# Mutating a minibinder against a DUF2203 family protein

The starting design is a 68-residue minibinder that lays two helices across a mostly helical face of its target, a bacterial DUF2203 family protein.

Target: MRKLFTLEEANQTLPLVRKIASRIVEEGRRLEGLAGIGPDSPKRGKIESRRQGHIKQLNSLGCEWQSIGMDRGQVDFPSKIANRSVILCWRPGERIIKKYREPSEGISHTHILPRNGVTY

Starting binder: SSEDDALLMELMDLLKEVLDEMMRDEEEYEAASDEEDDEYYRRSRSEARRRFRRFYRSFLEMIRSNFA

Predicted complex (target, then binder):
Amino acid sequence: MRKLFTLEEANQTLPLVRKIASRIVEEGRRLEGLAGIGPDSPKRGKIESRRQGHIKQLNSLGCEWQSIGMDRGQVDFPSKIANRSVILCWRPGERIIKKYREPSEGISHTHILPRNGVTY
Amino acid sequence: SSEDDALLMELMDLLKEVLDEMMRDEEEYEAASDEEDDEYYRRSRSEARRRFRRFYRSFLEMIRSNFA
């Protein structure tokens, strides 16, 4: 099910999204702490299963997690501004959503939202 | 489905944690502040939290209808 966020809705959702994203980051840090353990260990499998569960929680809210590393990433909010499809982008640590990208752009190519929240 | 119900329960637990944290943060800030400039800042944060609580109820209803 695909939800389109306004900027206001995305920022209002952010306290919950931030909580879920922090869980994804925490599990990623646990995986990095086990770098010397083989990939088939039950302990690694359990941690990755929990991490994927949190990613599924984001998906159920209409968001997508974009991994940049095991313990880092970006949350994408599908949006529509001035009748154009855009993707609002937020990374853990940022206070509000202030970036967007075009759907055809990669996650590293973001633009700053103007102060009035209008994009062209 | 039982998968959708479990996911909903997890989201409701997380929303409760977020709300509890926001209430705790407000109490800690009020205990530390006694200046008028801090009063203005505290009002702005309280207004944002009230908007979040209103949105969170609507958001829960949206999730419930999508998963129910």

Binder helix 1 runs from target Gln57 toward target Lys19, while helix 2 covers target Gln12, Thr13 and Leu61. Residues not marked as the target's belong to the binder.

All structures and binding effects here are computed, and none has been tested experimentally. Each mutant is built on and compared with the reference, the best design so far.

## 1. M62S

Does M62S make the binder bind better?

Prediction: No, modelled binding stays about the same, so the reference stands. Met62 in helix 2 rests against target Lys3. Serine gives up that contact, which apparently contributes little.

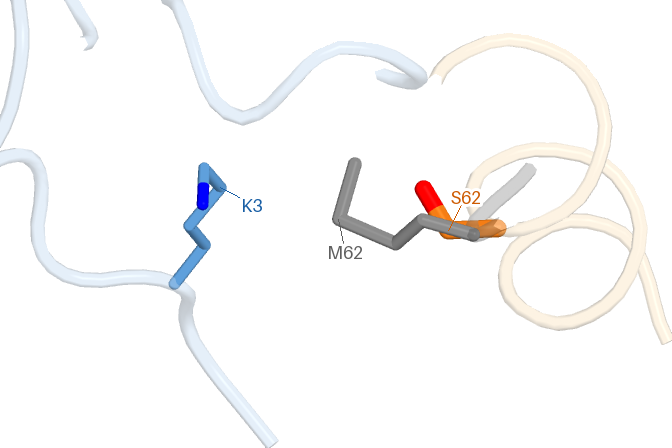
M62S beside target Lys3, with the old side chain gray, the new one orange and target residues blue. Each close-up shows one of several predicted models, with close polar atoms joined by dashes; the text follows the consensus of the predictions, so the two can differ.

## 2. E21L

Does the E21L mutant bind more tightly than the reference?

Prediction: No, it is expected to bind less tightly. Glu21 in helix 1 forms a salt bridge with target Lys19. Uncharged leucine cannot, which may explain why the mutant has no reliable placement.

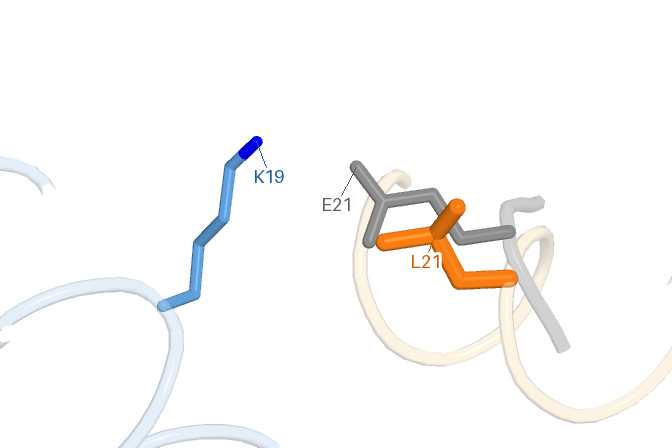
E21L beside target Lys19.

## 3. L14E+E17D+E21K+F52V

Is L14E+E17D+E21K+F52V likely to make the binder stickier?

Prediction: No, likely less sticky. Leu14 touches target Lys19 and Ile20, Glu17 pairs with target Lys19 and Arg23, and Phe52 has no lasting contact. Lysine at 21 could repel target Lys19, but the mutant docks uncertainly and no single cause is isolated.

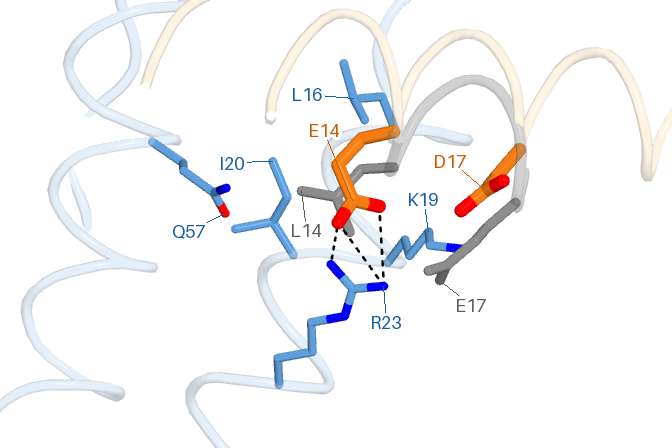
L14E+E17D among target Leu16, Lys19, Ile20 and Arg23.

## 4. L15E

Does L15E improve binding?

Prediction: No, computed binding worsens. Leu15 in helix 1 only grazes target Leu16, yet the mutant finds no convincing fit. A charge may be costly so near a hydrophobic patch.

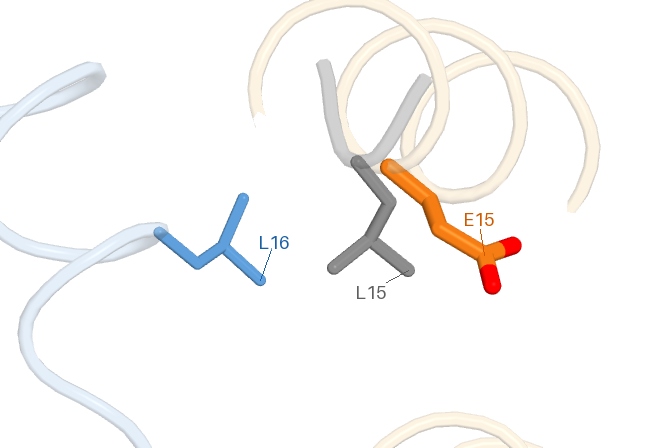
L15E beside target Leu16.

## 5. E10N

Does the E10N mutant hold the target more tightly?

Prediction: No, a looser hold is expected. Glu10 in helix 1 hydrogen-bonds to target Gln57. The mutant's placement is unclear, but shorter, neutral asparagine may struggle to keep that bond.

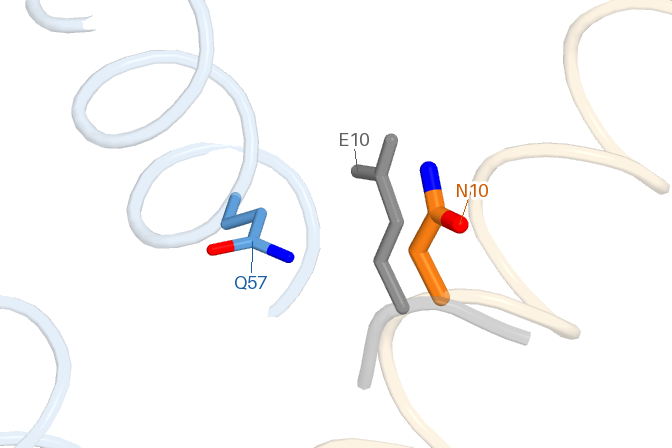
E10N beside target Gln57.

## 6. E3R+L14F+E21A+F59N

Is E3R+L14F+E21A+F59N likely to raise affinity?

Prediction: No, modelled affinity falls, and no dependable arrangement emerges. The mutations put a positive charge near target Lys56, enlarge Leu14, remove the Glu21 salt bridge and replace a ring lying against target Leu16 and Leu61. Any could contribute.

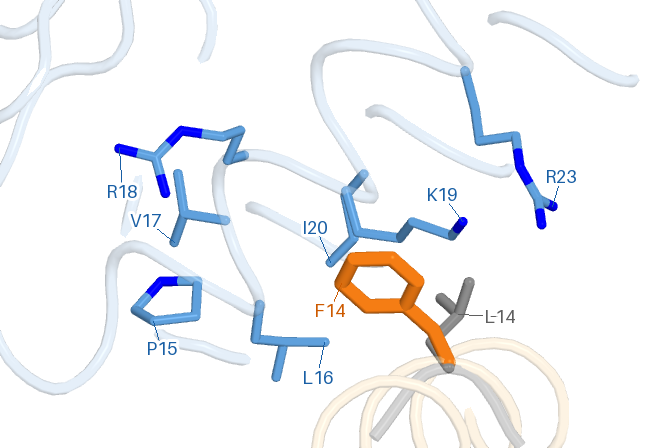
L14F overlaid on the earlier pose, near target Leu16, Lys19, Ile20 and Arg23.

## 7. L14K

Does L14K make the binder bind better?

Prediction: No, it is predicted to bind worse, with its position unresolved. Leucine suits target Ile20 and the hydrocarbon stem of target Lys19. Lysine probably brings unwelcome positive charge near target Lys19 and Arg23.

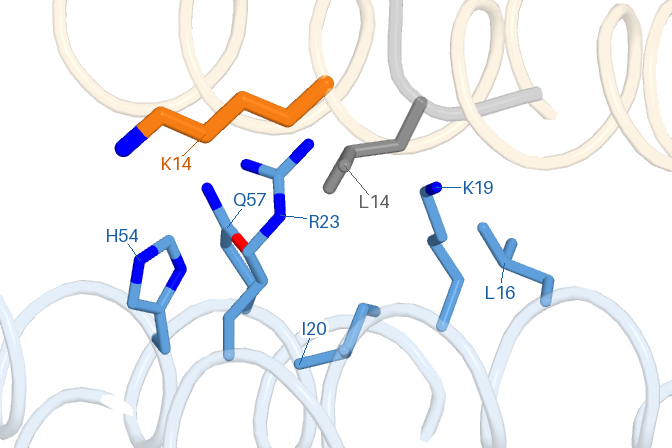
L14K overlaid on the earlier pose, near target Lys19, Ile20 and Arg23.

## 8. M22A

Does the M22A mutant bind more tightly than the reference, still the starting design?

Prediction: Yes, tighter binding is expected, and it becomes the reference. Neither side chain at this helix 1 position steadily touches the target, so the effect seems indirect. The binder shifts: Asp4 pairs with target Lys56, and Leu7 gains packing with target Gly53 and a backbone hydrogen bond to target Gln57. Meanwhile Leu7, Leu14 and Glu17 release target Ser60, Ile20 and Arg23, respectively.

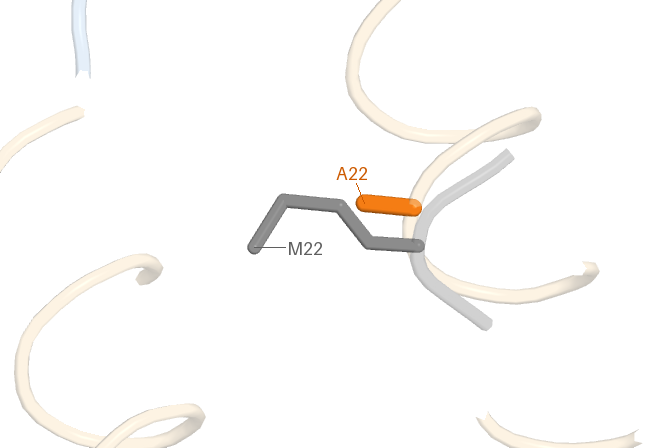
M22A, with no target residue close enough to draw.

## 9. F55L

Is F55L likely to make this reference stickier?

Prediction: No, likely less sticky. Phe55 in helix 2 spans target Glu9, Gln12 and Thr13. Smaller leucine may cover that surface poorly in this setting, though the mutant cannot be placed reliably.

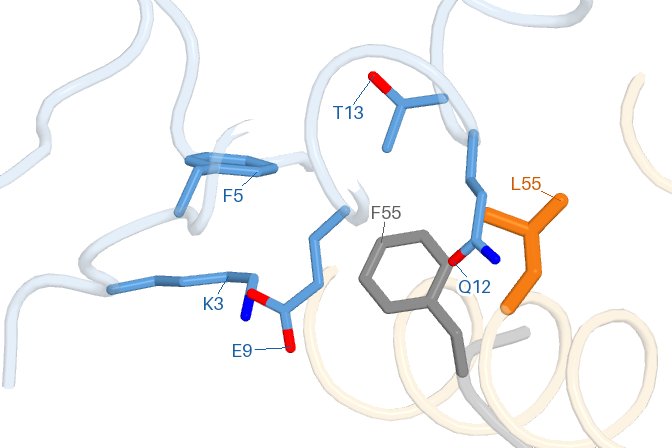
F55L overlaid on the earlier pose, near target Glu9, Gln12 and Thr13.

## 10. E26H+A48R+F52I+F59H

Does E26H+A48R+F52I+F59H improve binding?

Prediction: Yes, computed binding improves, and all four mutations join the reference. Phe59 lies against target Phe5, Thr13 and Leu61, whereas His59 touches target Thr13 and hydrogen-bonds to it. Position 52 loses contact with target Gln12, and positions 26 and 48 have no steady partner before or after. A polar ring plausibly suits the threonine hydroxyl, but the credit cannot be assigned to one mutation.

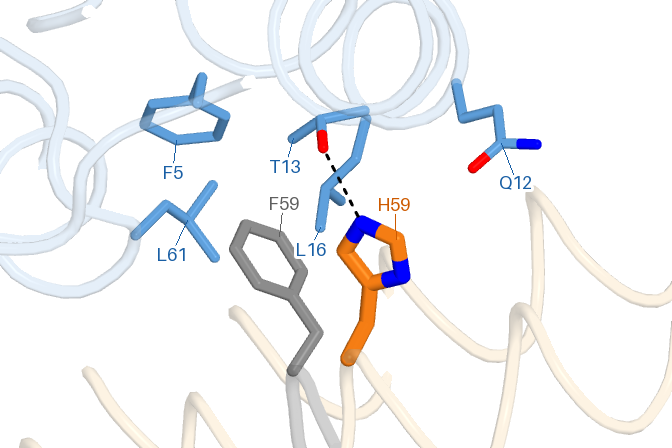
F59H among target Phe5, Gln12, Thr13, Leu16 and Leu61.

## 11. L15F

Does the L15F mutant bind more tightly than the reference?

Prediction: No, modelled binding is weaker. Phenylalanine, like leucine, just brushes target Leu16, and Phe55 and Tyr56 even gain interactions. The contacts do not explain the decline.

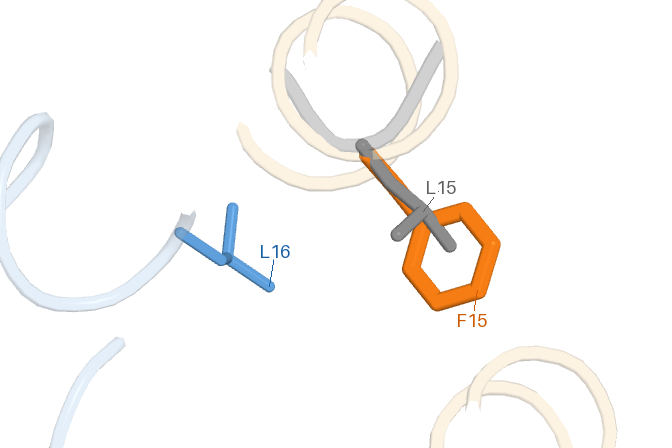
L15F beside target Leu16.

## 12. L11M+V18M+I63L+F67I

Is L11M+V18M+I63L+F67I likely to make the binder stickier?

Prediction: No, likely far less sticky, with no trustworthy docking. In the reference, Leu11 meets target Leu16, Ile20 and Gln57, and Val18 meets target Pro15, Leu16 and Lys19. Ile63 and Phe67 touch target Leu61 and Ser60, respectively. Every replacement is still hydrophobic, suggesting that shape matters somewhere in this set.

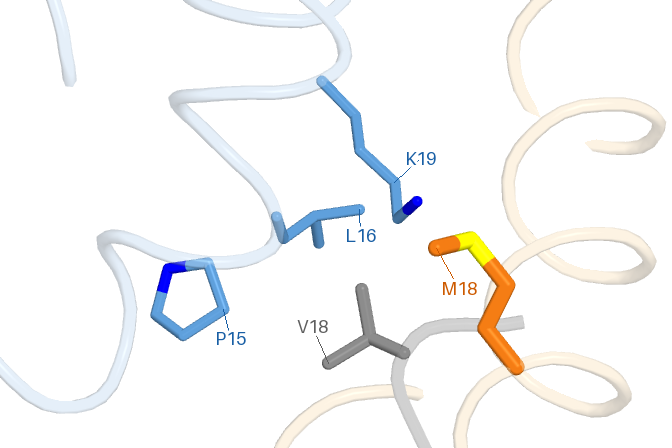
V18M overlaid on the earlier pose, near target Pro15, Leu16 and Lys19.

## 13. F67H

Does F67H make the binder bind better?

Prediction: No, it is expected to bind worse. Phe67, at the end of helix 2, leans on target Ser60. With histidine, both this position and Asn66 lose their packing there, and Leu11 leaves target Ile20. The larger, less polar ring may help seat the helix end.

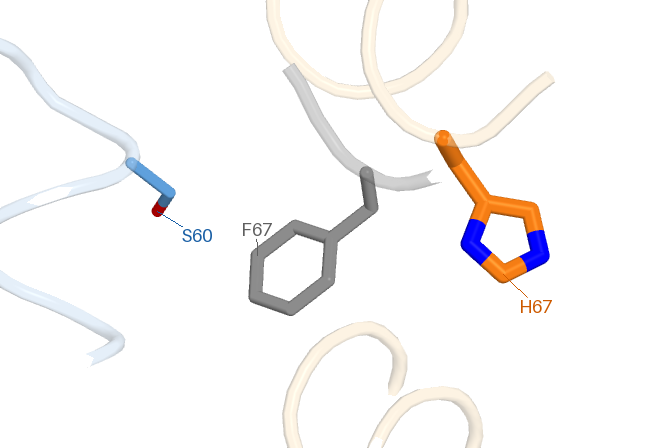
F67H beside target Ser60.

## 14. D4Y+L7I+E10T+I63T

Does the D4Y+L7I+E10T+I63T mutant hold the target more tightly?

Prediction: No, the computed hold is far weaker and the placement uncertain. Tyrosine cannot keep Asp4's salt bridge to target Lys56, and threonine lacks Glu10's charge and reach toward target Arg23, His54 and Gln57. Leu7, against target Gly53, and Ile63, against target Leu61, change too, so broken polar contacts are only one possible cause.

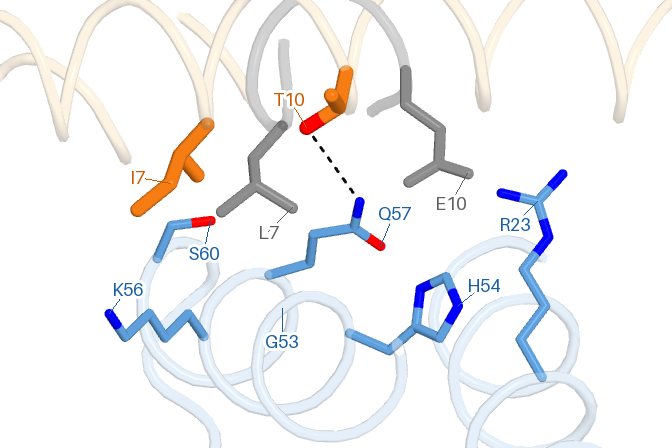
L7I+E10T among target Arg23, Gly53, His54, Lys56 and Gln57.

## 15. L11N

Is L11N likely to raise affinity?

Prediction: No, modelled affinity drops sharply. Leu11 nestles against target Leu16, Ile20 and Gln57, whereas asparagine hydrogen-bonds to target Gln57 and Ser60. Leu14 and Leu15 gain packing, but Asp4 and Leu7 lose interactions. The new bonds apparently cannot repay the lost hydrophobic burial.

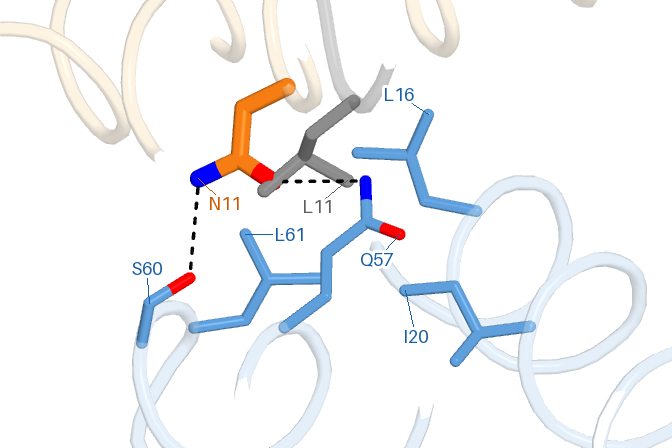
L11N among target Leu16, Ile20, Gln57, Ser60 and Leu61.

## 16. F55L

Does F55L improve binding on the reference from mutant 10?

Prediction: Yes, computed binding improves greatly, and the mutation is kept. Here Phe55 touches only target Gln12, while leucine also reaches target Glu9. Arg51 gains a salt bridge with target Glu8, and Leu14 and Leu15 settle onto target Leu16, although other helix 1 packing is lost. Since the same mutation hurts in mutant 9, the intervening mutations probably let a smaller side chain reseat helix 2.

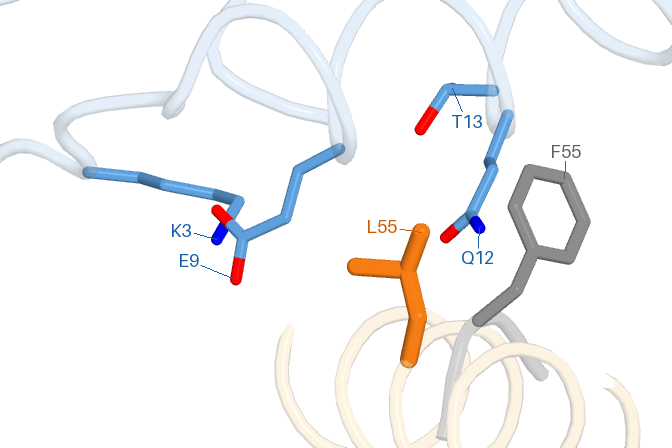
F55L near target Lys3, Glu9, Gln12 and Thr13.

## What the target wants from a binder

The best design carries M22A+E26H+A48R+F52I+F55L+F59H and is predicted to bind far better than the start.

Final binder: SSEDDALLMELMDLLKEVLDEAMRDHEEYEAASDEEDDEYYRRSRSERRRRIRRLYRSHLEMIRSNFA

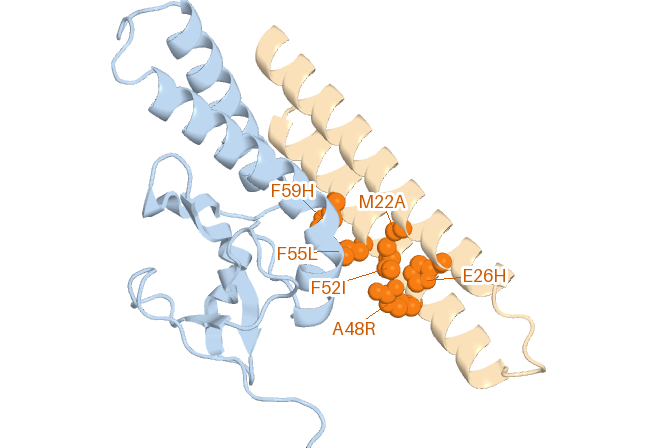
The final complex, with the target pale blue, the binder pale orange and side chains that differ from the start as orange spheres.

On helix 1, the predictions favor aliphatic Leu11, Leu14, Leu15 and Val18 over the patch around target Leu16 and Ile20. Acidic side chains sit beside it: Asp4 for target Lys56, and the longer Glu10 for target Arg23, His54 and Gln57. Glu21 matters in the starting design, though it has no steady contact in the final complex.

On helix 2, they favor Arg51 opposite target Glu8, a hydrogen-bonding His59 at target Thr13, and hydrophobic Ile63 and Phe67 at target Leu61 and Ser60. Leucine at 55 is favored only once the mutations of mutant 10 are present.

They disfavor a polar residue at 11, charge at 14 or 15, phenylalanine at 15, a short neutral residue at 10 and histidine at 67. Even hydrophobic swaps can be costly, so each mutation needs judging in the design that will carry it.